The target is a DUF5659 domain-containing protein from Geobacteraceae, and the sequence shown may be one domain of a longer protein. The binder is a nanobody, a single antibody domain of 124 residues that reaches its target mostly through three loops, CDR1, CDR2 and CDR3. Both chains are numbered sequentially from their first residue, so the nanobody numbers do not follow an antibody scheme.

Target sequence: MRTEDIDLAAAIVASTGHQPTLSKTPSRHLQTFTFPDDAPIMAAAARFASGELVISAKHLLSCRSMLYRQMRGAR

Starting nanobody sequence: QVQLQESGGGLVQAGGSLRLSCATSTHVSSFYFIAWFRQAPGKEREFVAVLTASTGSTDYANSVKNRFTISRDNAKNTVYLQMNSLKPEDTAVYYCAAVLESSFGKNAPKYLNWGQGTQVTVSS

The predicted pose of the binder on its target:
């Protein structure tokens, strides 16, 4: 499952513990977050998109900040 | 742009079974996932089940695990929710929702496409 949405990617990381792989989308200047096509990943995405994902706000924001730093390419 | 239409709701006695259908305007493989949600009067909407379109893998809310089965018929562009051993607490409006795979460059997983809902009433 691929997304350019860091908020969704952070929600999946925070709720499932799955880390995405990052790749660059040549035509959009944005990184793509890639997760396995697994039902738990899709359930997390469904709960987030429906507004019923319950998670610590601090934990969610920490995961988002970590992904943002990874996007900037600390190499 | 995608249309989802639920059907198959109705009144059923506790312990009974019902099969809901979610007819889609496009092939099921066009989605990342199709999911069922439900909302009872005065309660928050809750996740019920999800089907991963590419793999066919499924996951369920704990409250329906082992009683409900999500499945698909690709030839009919339809996703099903088989509901067995129904309880009065399963009474709700049931919604199907989905995300098109082609929309991922547009933050699509953040925005669900919703059906109109179908009422399920389980009497004791």
């Amino acid at each position: 499952m691929r997304t350019e949405d860091i908020d969704l990617a952070a929600a999946i990381v925070a709720s499932t513990g799955h880390q995405p792989t990052l790749s660059k989308t040549p035509s959009r200047h944005l990184q793509t977050f890639t997760f396995p096509d697994d039902a738990p990943i899709m359930a997390a995405a469904a709960r987030f998109a429906s507004g019923e994902l319950v998670i610590s706000a601090k934990h969610l924001l920490s995961c988002r900040s970590m992904l943002y730093r990874q996007m900037r390419g600390a190499r | 742009q995608v249309q989802l239409q639920e059907s198959g709701g109705g009144l059923v006695q506790a312990g009974g079974s019902l099969r809901l259908s979610c007819a889609t305007s496009t092939h099921v493989s066009s989605f990342y996932f199709i999911a069922w949600f439900r909302q009872a009067p005065g309660k928050e909407r809750e996740f019920v089940a999800v089907l991963t379109a590419s793999t066919g893998s499924t996951d369920y809310a704990n409250s329906v695990k082992n009683r409900f089965t999500i499945s698909r018929d690709n030839a009919k562009n339809t996703v099903y929710l088989q509901m067995n051993s129904l309880k009065p607490e399963d009474t709700a409006v049931y919604y199907c929702a989905a995300v098109l795979e082609s929309s991922f460059g547009k933050n699509a997983p953040k925005y669900l496409n919703w059906g109109q809902g179908t009422q399920v009433t389980v009497s004791s």

Every structure and every binding outcome described here is a computer prediction; none of it has been measured at the bench.

The site on the target is built largely from small, greasy helix residues: Ala39, Ala43, Ala45, Ala46 and Ala49, with Met42, Leu8 and Phe48 adding bulk. Beside them lies the N-terminal strand, Met1 to Thr3. Charge gathers around this surface, acidic at Glu4, Asp5, Asp37, Asp38 and Glu52, basic at Arg2, Arg28 and Arg47.

In the starting model, the binder's Phe33 in CDR1 sits against target Met42, Ala45 and Ala46, while Tyr32 rests on Met1. In CDR2, Val50 covers Met42 and Ala43, Thr52 touches Asp37 and Met42, Ser54 hydrogen-bonds to Asp37, and Asp59 lies against Ala39. In CDR3, Phe104 meets Arg2, Pro109 meets Leu8, and Leu112 covers Ala49 and Ser50. Framework residues Phe37, Arg45, Phe47 and Trp114 complete the contact around Ala46, Ser50 and Glu52. This design is the first baseline.

The first round makes Y32W + T52V + N107L, and predicted binding is about level with the baseline, which stays as it was. Trp32 keeps Tyr32's contact with Met1. Val52 holds Asp37 and Met42 and adds Ala39. In CDR3, Asn107 only grazes Asp5, whereas Leu107 reaches Leu8, Ala45 and Ala49. Against that, Phe33 loses Ala45, and the hydrogen bonds from Phe47's backbone to Glu52 and from Thr55's side chain to the backbone of Asp37 disappear. The extra greasy contact is probably offset by these losses.

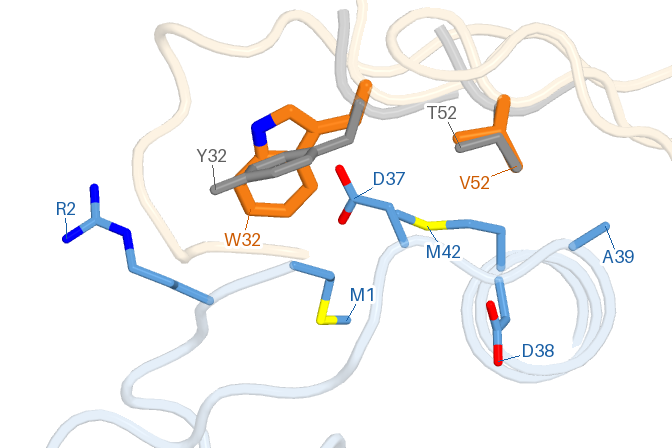
Close-up of Y32W and T52V near target residues Met1, Asp37, Ala39 and Met42, with the old side chains gray, the new ones orange and the target's residues blue. Here and below, any dashes link polar atoms that lie close in one sampled model; only those that persist from model to model count as bonds in the text.

The second round makes F33W + S54A + G105S + L112I, and the design is predicted to bind far worse, so the baseline is kept. Trp33 touches only Ala46, where Phe33 also covers Met42 and Ala45. Ala54 cannot make Ser54's hydrogen bond to Asp37, Ser105 lacks the backbone hydrogen bond that Gly105 makes to Arg28, and Ile112 keeps Ala49 but not Ser50. Tryptophan may simply be too large for the place phenylalanine fills, though four changes together leave the blame shared.

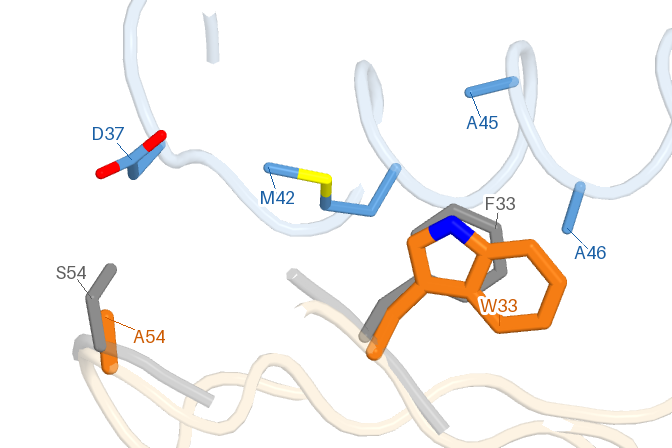
Close-up of F33W and S54A near target residues Asp37, Met42, Ala45 and Ala46.

The third round makes K106G + N107L and comes out ahead in the prediction; both changes carry forward into a new baseline. Lys106 has no steady contact, and Gly106 only brushes Arg2 and Thr3. Leu107 does much more than Asn107: it packs against Met1 and Leu8, and its backbone hydrogen-bonds with the backbone of Arg2 and also with Thr3. Phe104 gives up Arg2 in exchange. A greasy leucine likely suits Met1 and Leu8 better than a polar asparagine, but N107L brings no net gain in the first round's company, so the benefit cannot be assigned to it alone.

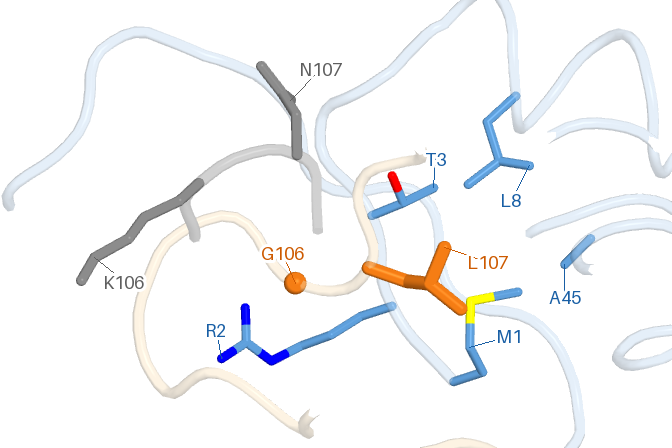
Close-up of K106G and N107L near target residues Met1, Arg2, Thr3 and Leu8, with the old binder laid onto the new pose.

The fourth round makes S103N + L112N, and predicted binding is far weaker; the baseline holds. Ser103 touches nothing steadily, while Leu112 covers Ala49 and Ser50. The model of the variant is not reliable enough to read new contacts from. A plausible contributor is the swap of a greasy leucine for a polar asparagine beside Ala49, but S103N is not ruled out.

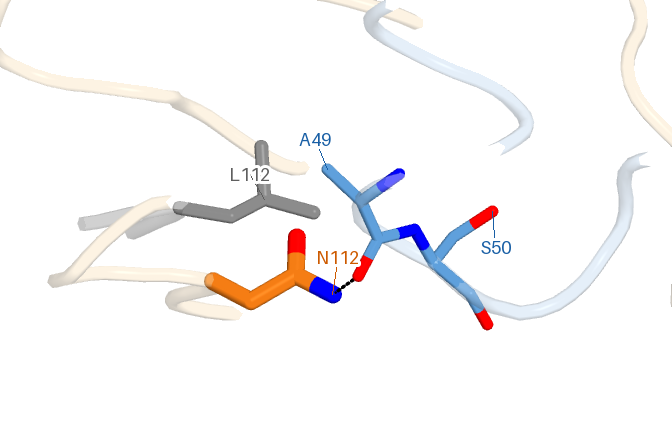
Close-up of L112N near target residues Ala49 and Ser50.

The fifth round makes V50M + S54K + P109R + L112S, which is predicted to impair binding severely, and the baseline is unchanged. All four positions are in use beforehand: Val50 on Met42 and Ala43, Ser54 hydrogen-bonded to Asp37, Pro109 on Phe48 and Ala49, and Leu112 on Ala49 and Ser50. The variant has no trustworthy placement on the target, so its contacts cannot explain the drop. Putting a charged arginine in place of Pro109 beside greasy Phe48 may be part of the cost.

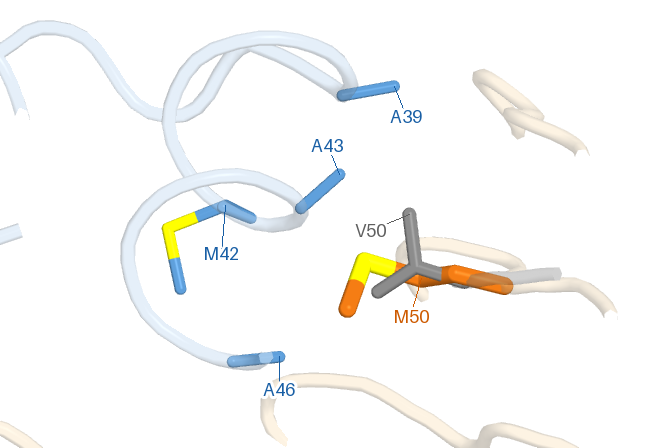
Close-up of V50M near target residues Ala39, Met42, Ala43 and Ala46.

The sixth round makes F33Y + V50G and falls far behind in the prediction, leaving the baseline in place. Tyr33 keeps Met42 and Ala46 but drops Ala45. Gly50 has no steady contact, so Val50's cover over Met42 and Ala43 is gone, and Phe47 also lets go of Ala46. Tyr32 picks up a hydrogen bond to Asp37, which evidently does not compensate. The likeliest inference is that glycine, having no side chain, leaves greasy surface uncovered, although F33Y may contribute.

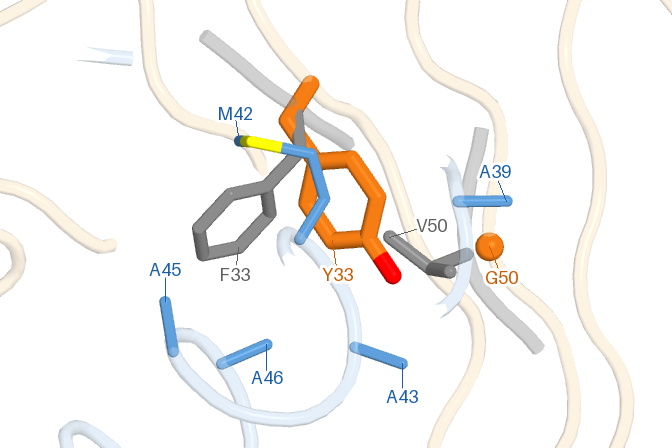
Close-up of F33Y and V50G near target residues Met42, Ala43, Ala45 and Ala46.

The seventh round makes T58A + V99I + S103P, and predicted binding hardly moves; the baseline stays. Position 58 only grazes Ala39 before and after, and positions 99 and 103 have no steady contact in either model. Changes appear elsewhere: Glu101 forms a salt bridge with Arg2 and Pro109 reaches Asp5, while Glu44 comes close to the like-charged Glu52, and the hydrogen bonds made by Phe47, Thr55 and Ser57 are lost. The new attraction and the lost hydrogen bonds may roughly cancel.

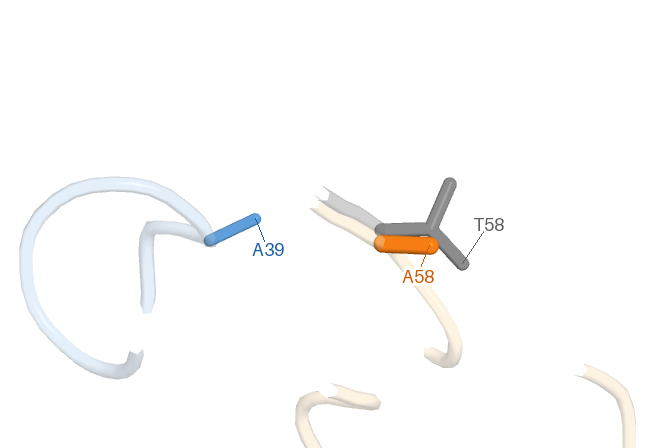
Close-up of T58A near target residue Ala39.

The eighth round makes Y32W + T52V + E101K and is predicted to bind better, so all three changes join the baseline. Trp32 covers Met1 and Met42 just as Tyr32 does. Val52 keeps Asp37 and Met42 and adds Ala39, a contact that suits its greasy side chain. Position 101 touches nothing steadily as either glutamate or lysine. Pro109 gains Asp5, while Thr55 and Ser57 lose their hydrogen bonds to the backbones of Asp37 and Ala39. The first two changes are neutral in the first round, alongside N107L on the original design, and the contacts do not show whether E101K or the altered CDR3 makes the difference.

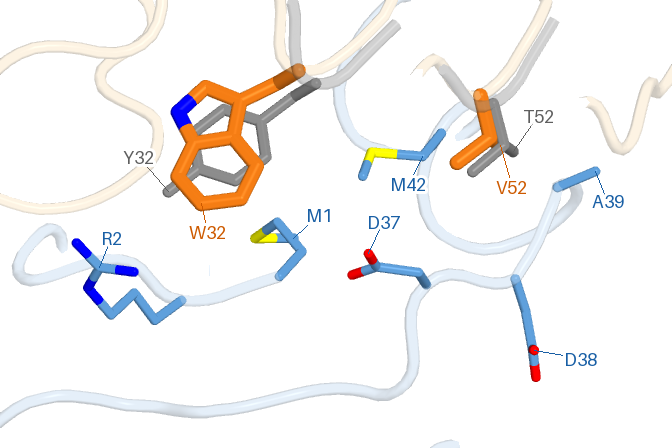
Close-up of Y32W and T52V near target residues Met1, Asp37, Ala39 and Met42.

The ninth round makes V52I + D59I + G105Y + G106V, and predicted binding is far weaker; the baseline is retained. Ile52 loses Asp37 but keeps Ala39 and Met42, and Ile59 spreads from Ala39 onto Pro40 and Ala43. Tyr105 packs against Glu4, and Tyr111 gains a hydrogen bond to Asp5. Yet the whole binder shifts, and Phe47 loses Ala43 and Ala46 while Val50 loses Met42. Side chains added at two glycines may crowd the CDR3 contact, though the CDR2 changes could equally be involved.

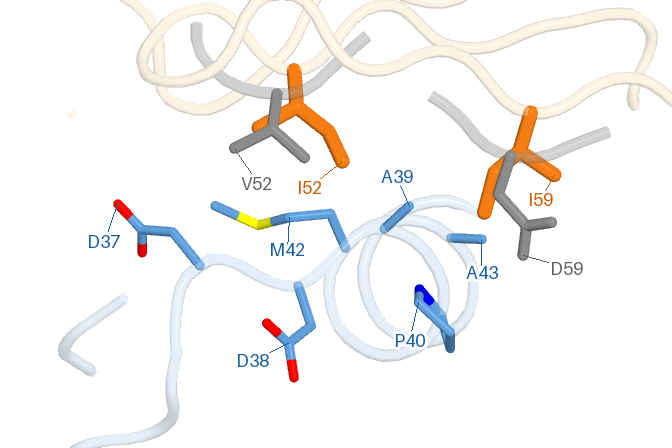
Close-up of V52I and D59I near target residues Asp37, Ala39, Pro40, Met42 and Ala43.

The tenth round makes D59R + L107I + L112F and is predicted to diminish binding greatly, so nothing carries over. Arg59 touches Ala39 and Pro40, and Ile107 reproduces every contact of Leu107. Phe112 stays on Ala49 but trades Ser50 for Ala46. Around them, Phe37 loses Glu52, Val50 loses Met42 and Pro109 loses Asp5. A ring bulkier than leucine at position 112 may disturb its neighbors, but D59R remains an equally open suspect.

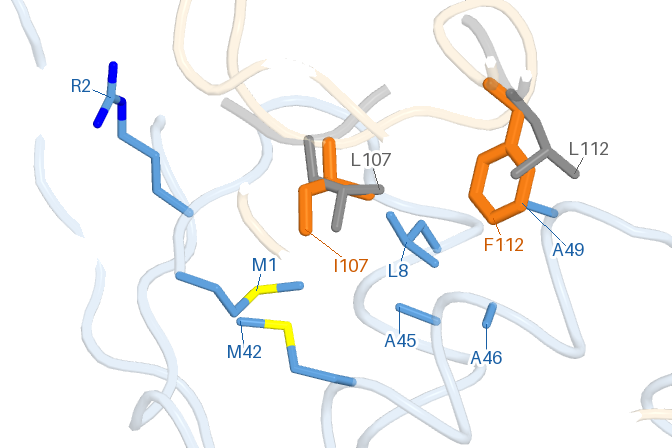
Close-up of L107I and L112F near target residues Met1, Leu8, Ala46 and Ala49.

The eleventh round makes V99I + K110R, and the prediction is essentially unchanged, as is the baseline. Position 99 stays out of contact. Lys110 has no steady contact, but Arg110 forms salt bridges with Asp5 and Asp7. At the same time Leu107 leaves Met1 and loses its backbone hydrogen bonds to Arg2 and Thr3, picking up packing on Arg2 and Glu4 instead. The favorable pairing of opposite charges is probably paid for by the loosened hold of Leu107.

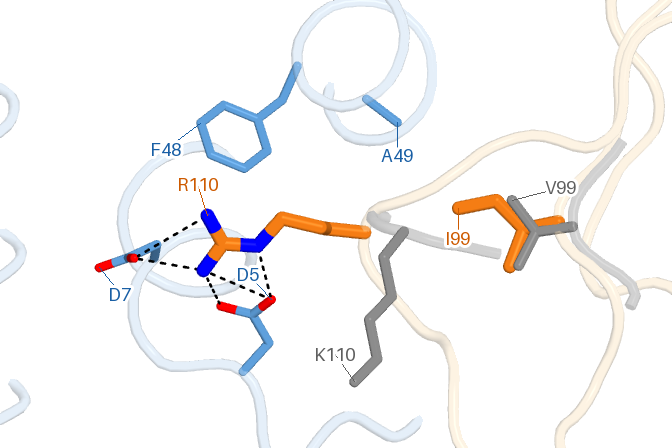
Close-up of K110R and V99I near target residues Asp5, Asp7, Phe48 and Ala49, with the old binder laid onto the new pose.

The twelfth round makes F33Y + S57Y + L112M and comes out far behind in the prediction; the baseline stands. Beforehand, Phe33 covers Met42, Ala45 and Ala46, Ser57 skims Asp37 and Ala39, and Leu112 covers Ala49 and Ser50. The variant's position on the target is too uncertain to give new contacts. Tyrosine brings a polar hydroxyl to the greasy patch that Phe33 covers, which may count against it, but no single change can be held responsible.

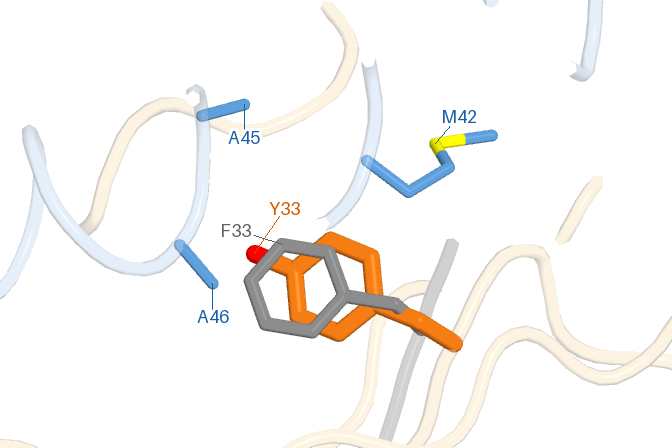
Close-up of F33Y near target residues Met42, Ala45 and Ala46.

The thirteenth round makes W32L + D59V + P109Y, and the variant is predicted to bind much worse, so the baseline remains. Leu32 still reaches Met1 and Met42, and Val59 even adds Pro40 and Ala43 to Ala39. Tyr109, however, keeps only Ala49 of the four residues Pro109 touches, losing Asp5, Leu8 and Phe48. Leu107 also loses Met1 and its hydrogen bonds to Arg2 and Thr3. Tyrosine may be too large for the place a compact proline occupies, although the other two changes are not cleared.

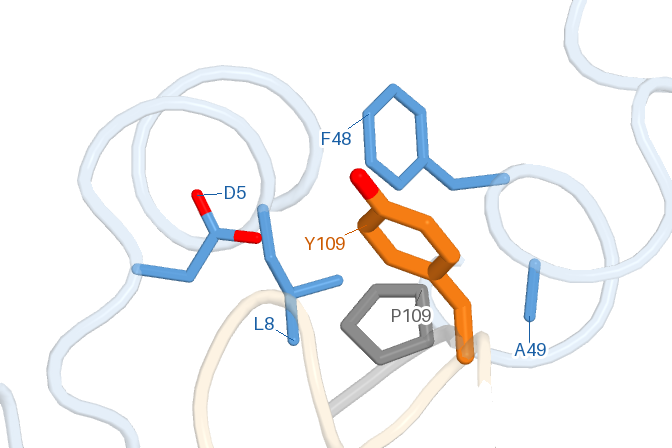
Close-up of P109Y near target residues Asp5, Leu8, Phe48 and Ala49.

The fourteenth round makes S57V + D59Y + G105W + L107Q, and predicted binding drops heavily; the baseline is kept. Tyr59 gains Pro40 and Ala43, and Trp105 makes a backbone hydrogen bond to Thr3. Gln107, though, merely grazes Asp5, giving up Met1, Leu8 and the backbone hydrogen bonds of Leu107. Pro109 also loses Asp5 and Leu8. Polar glutamine is likely a poor replacement for leucine beside Met1 and Leu8, but it is one of four changes.

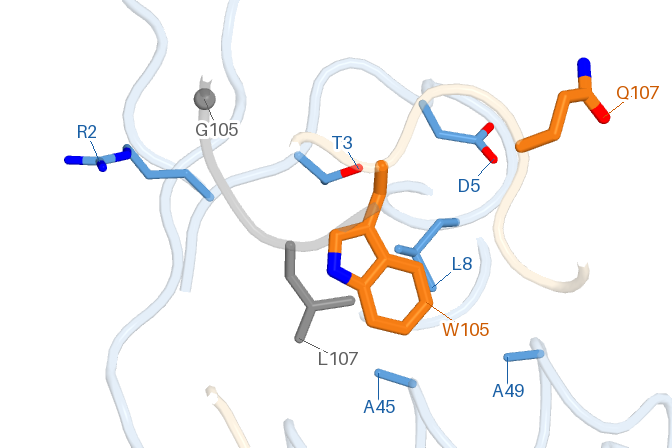
Close-up of G105W and L107Q near target residues Arg2, Thr3, Asp5 and Leu8, with the old binder laid onto the new pose.

The fifteenth round makes A53G + T58A + L100A + S103P and is predicted to improve binding, so all four become part of the baseline. None of them makes a steady contact before or after; position 58 only grazes Ala39. The visible gains are indirect: Asp59 adds Ala43, and Gly106 makes a backbone hydrogen bond to Glu4. T58A and S103P are also present in the neutral seventh round, so the gain may depend on A53G, L100A or the combination. The contacts do not say which.

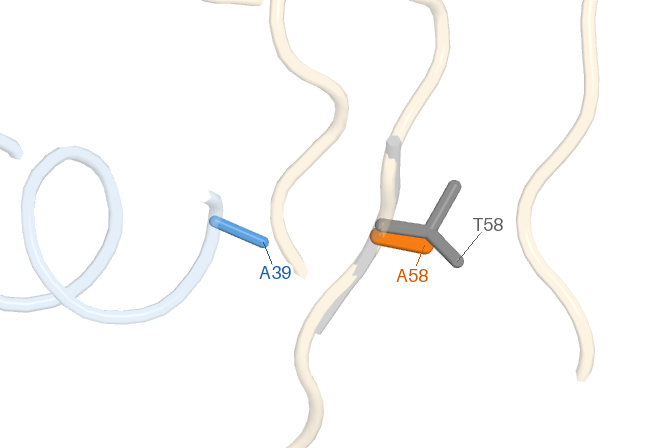
Close-up of T58A near target residue Ala39.

The sixteenth round makes V52R + G106R, and it is predicted to bind far worse despite a richer list of contacts; the baseline does not change. Arg52 forms a salt bridge with Asp37, and Arg106 forms one with Glu4 and hydrogen-bonds to Thr25 and Thr32. In return, Ser54 loses its hydrogen bond to Asp37, Val52's contact with Ala39 goes, Trp32 leaves Arg2 and Leu107 leaves Leu8. Arg106 also sits near Arg2 and Arg28, and repulsion between like charges may be part of the price.

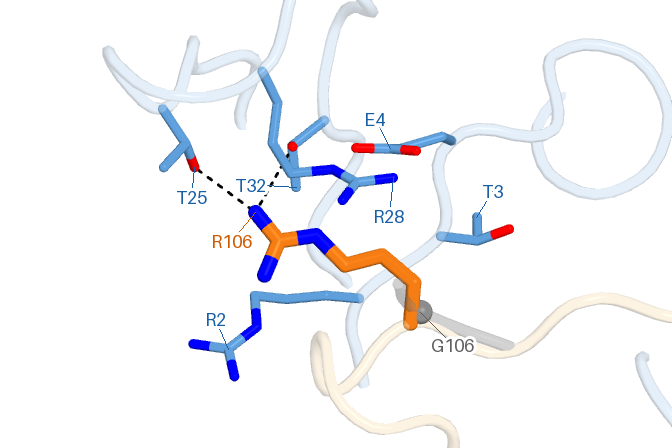
Close-up of G106R near target residues Arg2, Glu4, Thr25, Arg28 and Thr32.

The seventeenth round makes I34V + S57A, and predicted binding stays about where it is, as does the baseline. Position 34 has no steady contact with the target as isoleucine or valine. Position 57 skims Ala39 as serine and does the same as alanine. With both changes small and neither residue bearing much of the interface, a flat result is unsurprising.

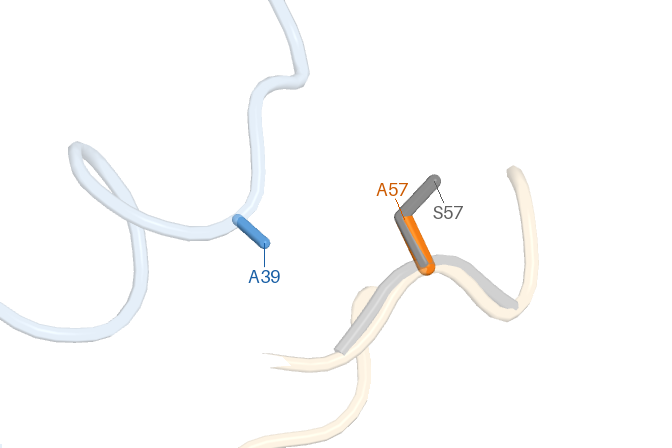
Close-up of S57A near target residue Ala39.

The eighteenth round makes V52I + S54M + D59L, and predicted binding is far weaker; the baseline is untouched. Val52 covers Asp37, Ala39 and Met42, Ser54 hydrogen-bonds to Asp37, and Asp59 packs against Ala39 and Ala43. The variant cannot be placed with confidence, so what replaces these contacts is unknown. Methionine lacks the hydroxyl with which Ser54 can bond to Asp37, a likely loss, but the three changes are not separated.

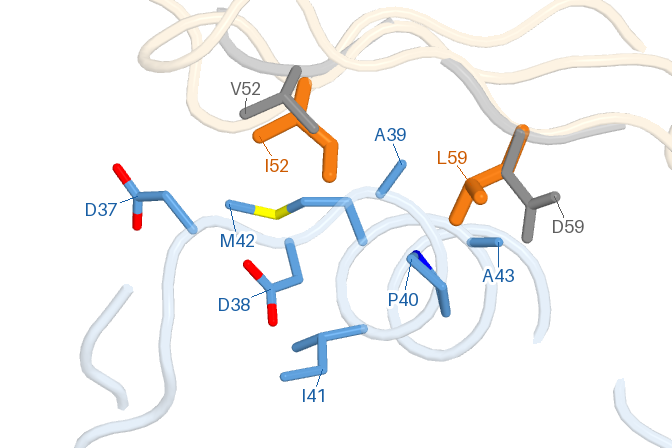
Close-up of V52I and D59L near target residues Asp37, Ala39, Pro40, Met42 and Ala43, with the variant laid onto the earlier design's pose.

The nineteenth round makes F33G + P109R and is predicted to bind far worse, so the baseline stays. Gly33 barely meets Met42 and leaves Ala45 and Ala46, while Arg109 has no steady contact in place of Pro109's four. Trp32 and Tyr111 shift onto Leu8, but Gly106 loses its hydrogen bond to Glu4 and Leu107 loses Met1. Glycine has no side chain to cover the greasy patch under Phe33, which probably hurts, with P109R a possible partner in the loss.

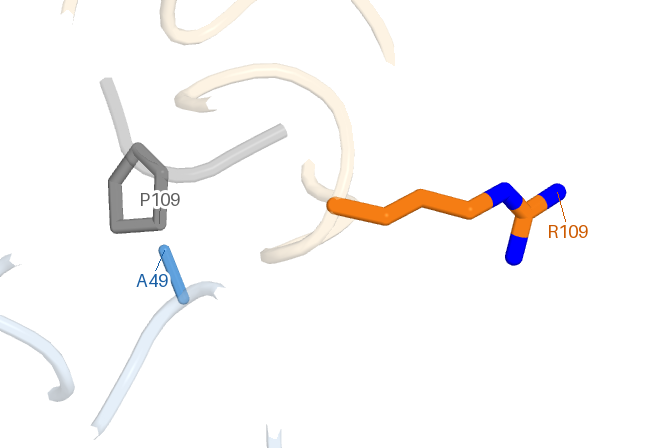
Close-up of P109R near target residue Ala49, with the old binder laid onto the new pose.

The best design overall is therefore the baseline set in the fifteenth round. It carries nine changes from the start: Y32W, T52V, A53G, T58A, L100A, E101K, S103P, K106G and N107L. It is predicted to bind far better than the starting nanobody, and its modelled interface is a confident one.

Final nanobody sequence: QVQLQESGGGLVQAGGSLRLSCATSTHVSSFWFIAWFRQAPGKEREFVAVLVGSTGSADYANSVKNRFTISRDNAKNTVYLQMNSLKPEDTAVYYCAAVAKSPFGGLAPKYLNWGQGTQVTVSS

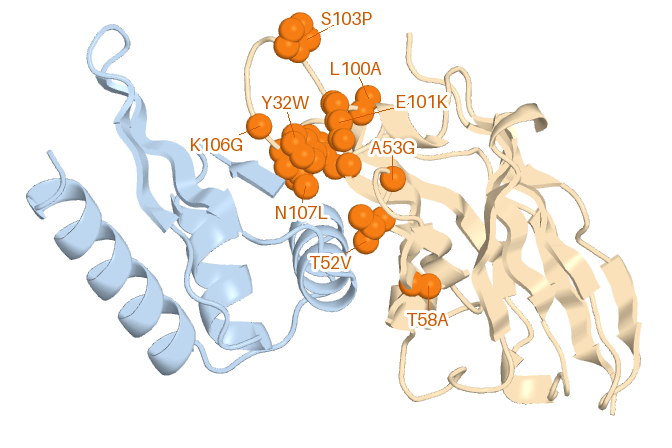
The whole final complex, with the target pale blue, the binder pale orange and the side chains that differ from the start shown as orange spheres.

What the predictions favor for this target is a compact, greasy binder surface with a few well-placed polar contacts. Phe33 is the center of CDR1, covering Met42, Ala45 and Ala46; tryptophan, tyrosine and glycine there all appear in much weaker designs, though never alone. Beside it, a large aromatic at position 32 covers Met1, and tryptophan is the version in the best design.

In CDR2, position 50 wants a mid-sized greasy side chain such as valine over Met42 and Ala43. Position 52 does well with valine, while isoleucine and arginine occur only in losing combinations. Ser54 is worth keeping for its hydrogen bond to Asp37, and Asp59 for its place by Ala39: every set that replaces either one is predicted to do far worse, even when the new residue at 59 touches more of the target.

In CDR3, leucine at 107 suits Met1 and Leu8, and its backbone can bond to Arg2 and Thr3. Glycine fits at 105 and 106, where bulkier residues come only with large predicted losses. Proline at 109 and leucine at 112 cover the stretch from Leu8 to Ser50, and no replacement tried at either holds up, again always in company.

Added charge deserves caution. Arginine at 52, 106 or 110 finds acidic partners, yet none of those designs is predicted to beat its baseline. Positions with little or no contact, such as 34, 57 and 99, tolerate small changes, and the gain from A53G, T58A, L100A and S103P together suggests that residues away from the interface can still matter. Because most changes arrive in groups, these are preferences to test one at a time, not settled rules.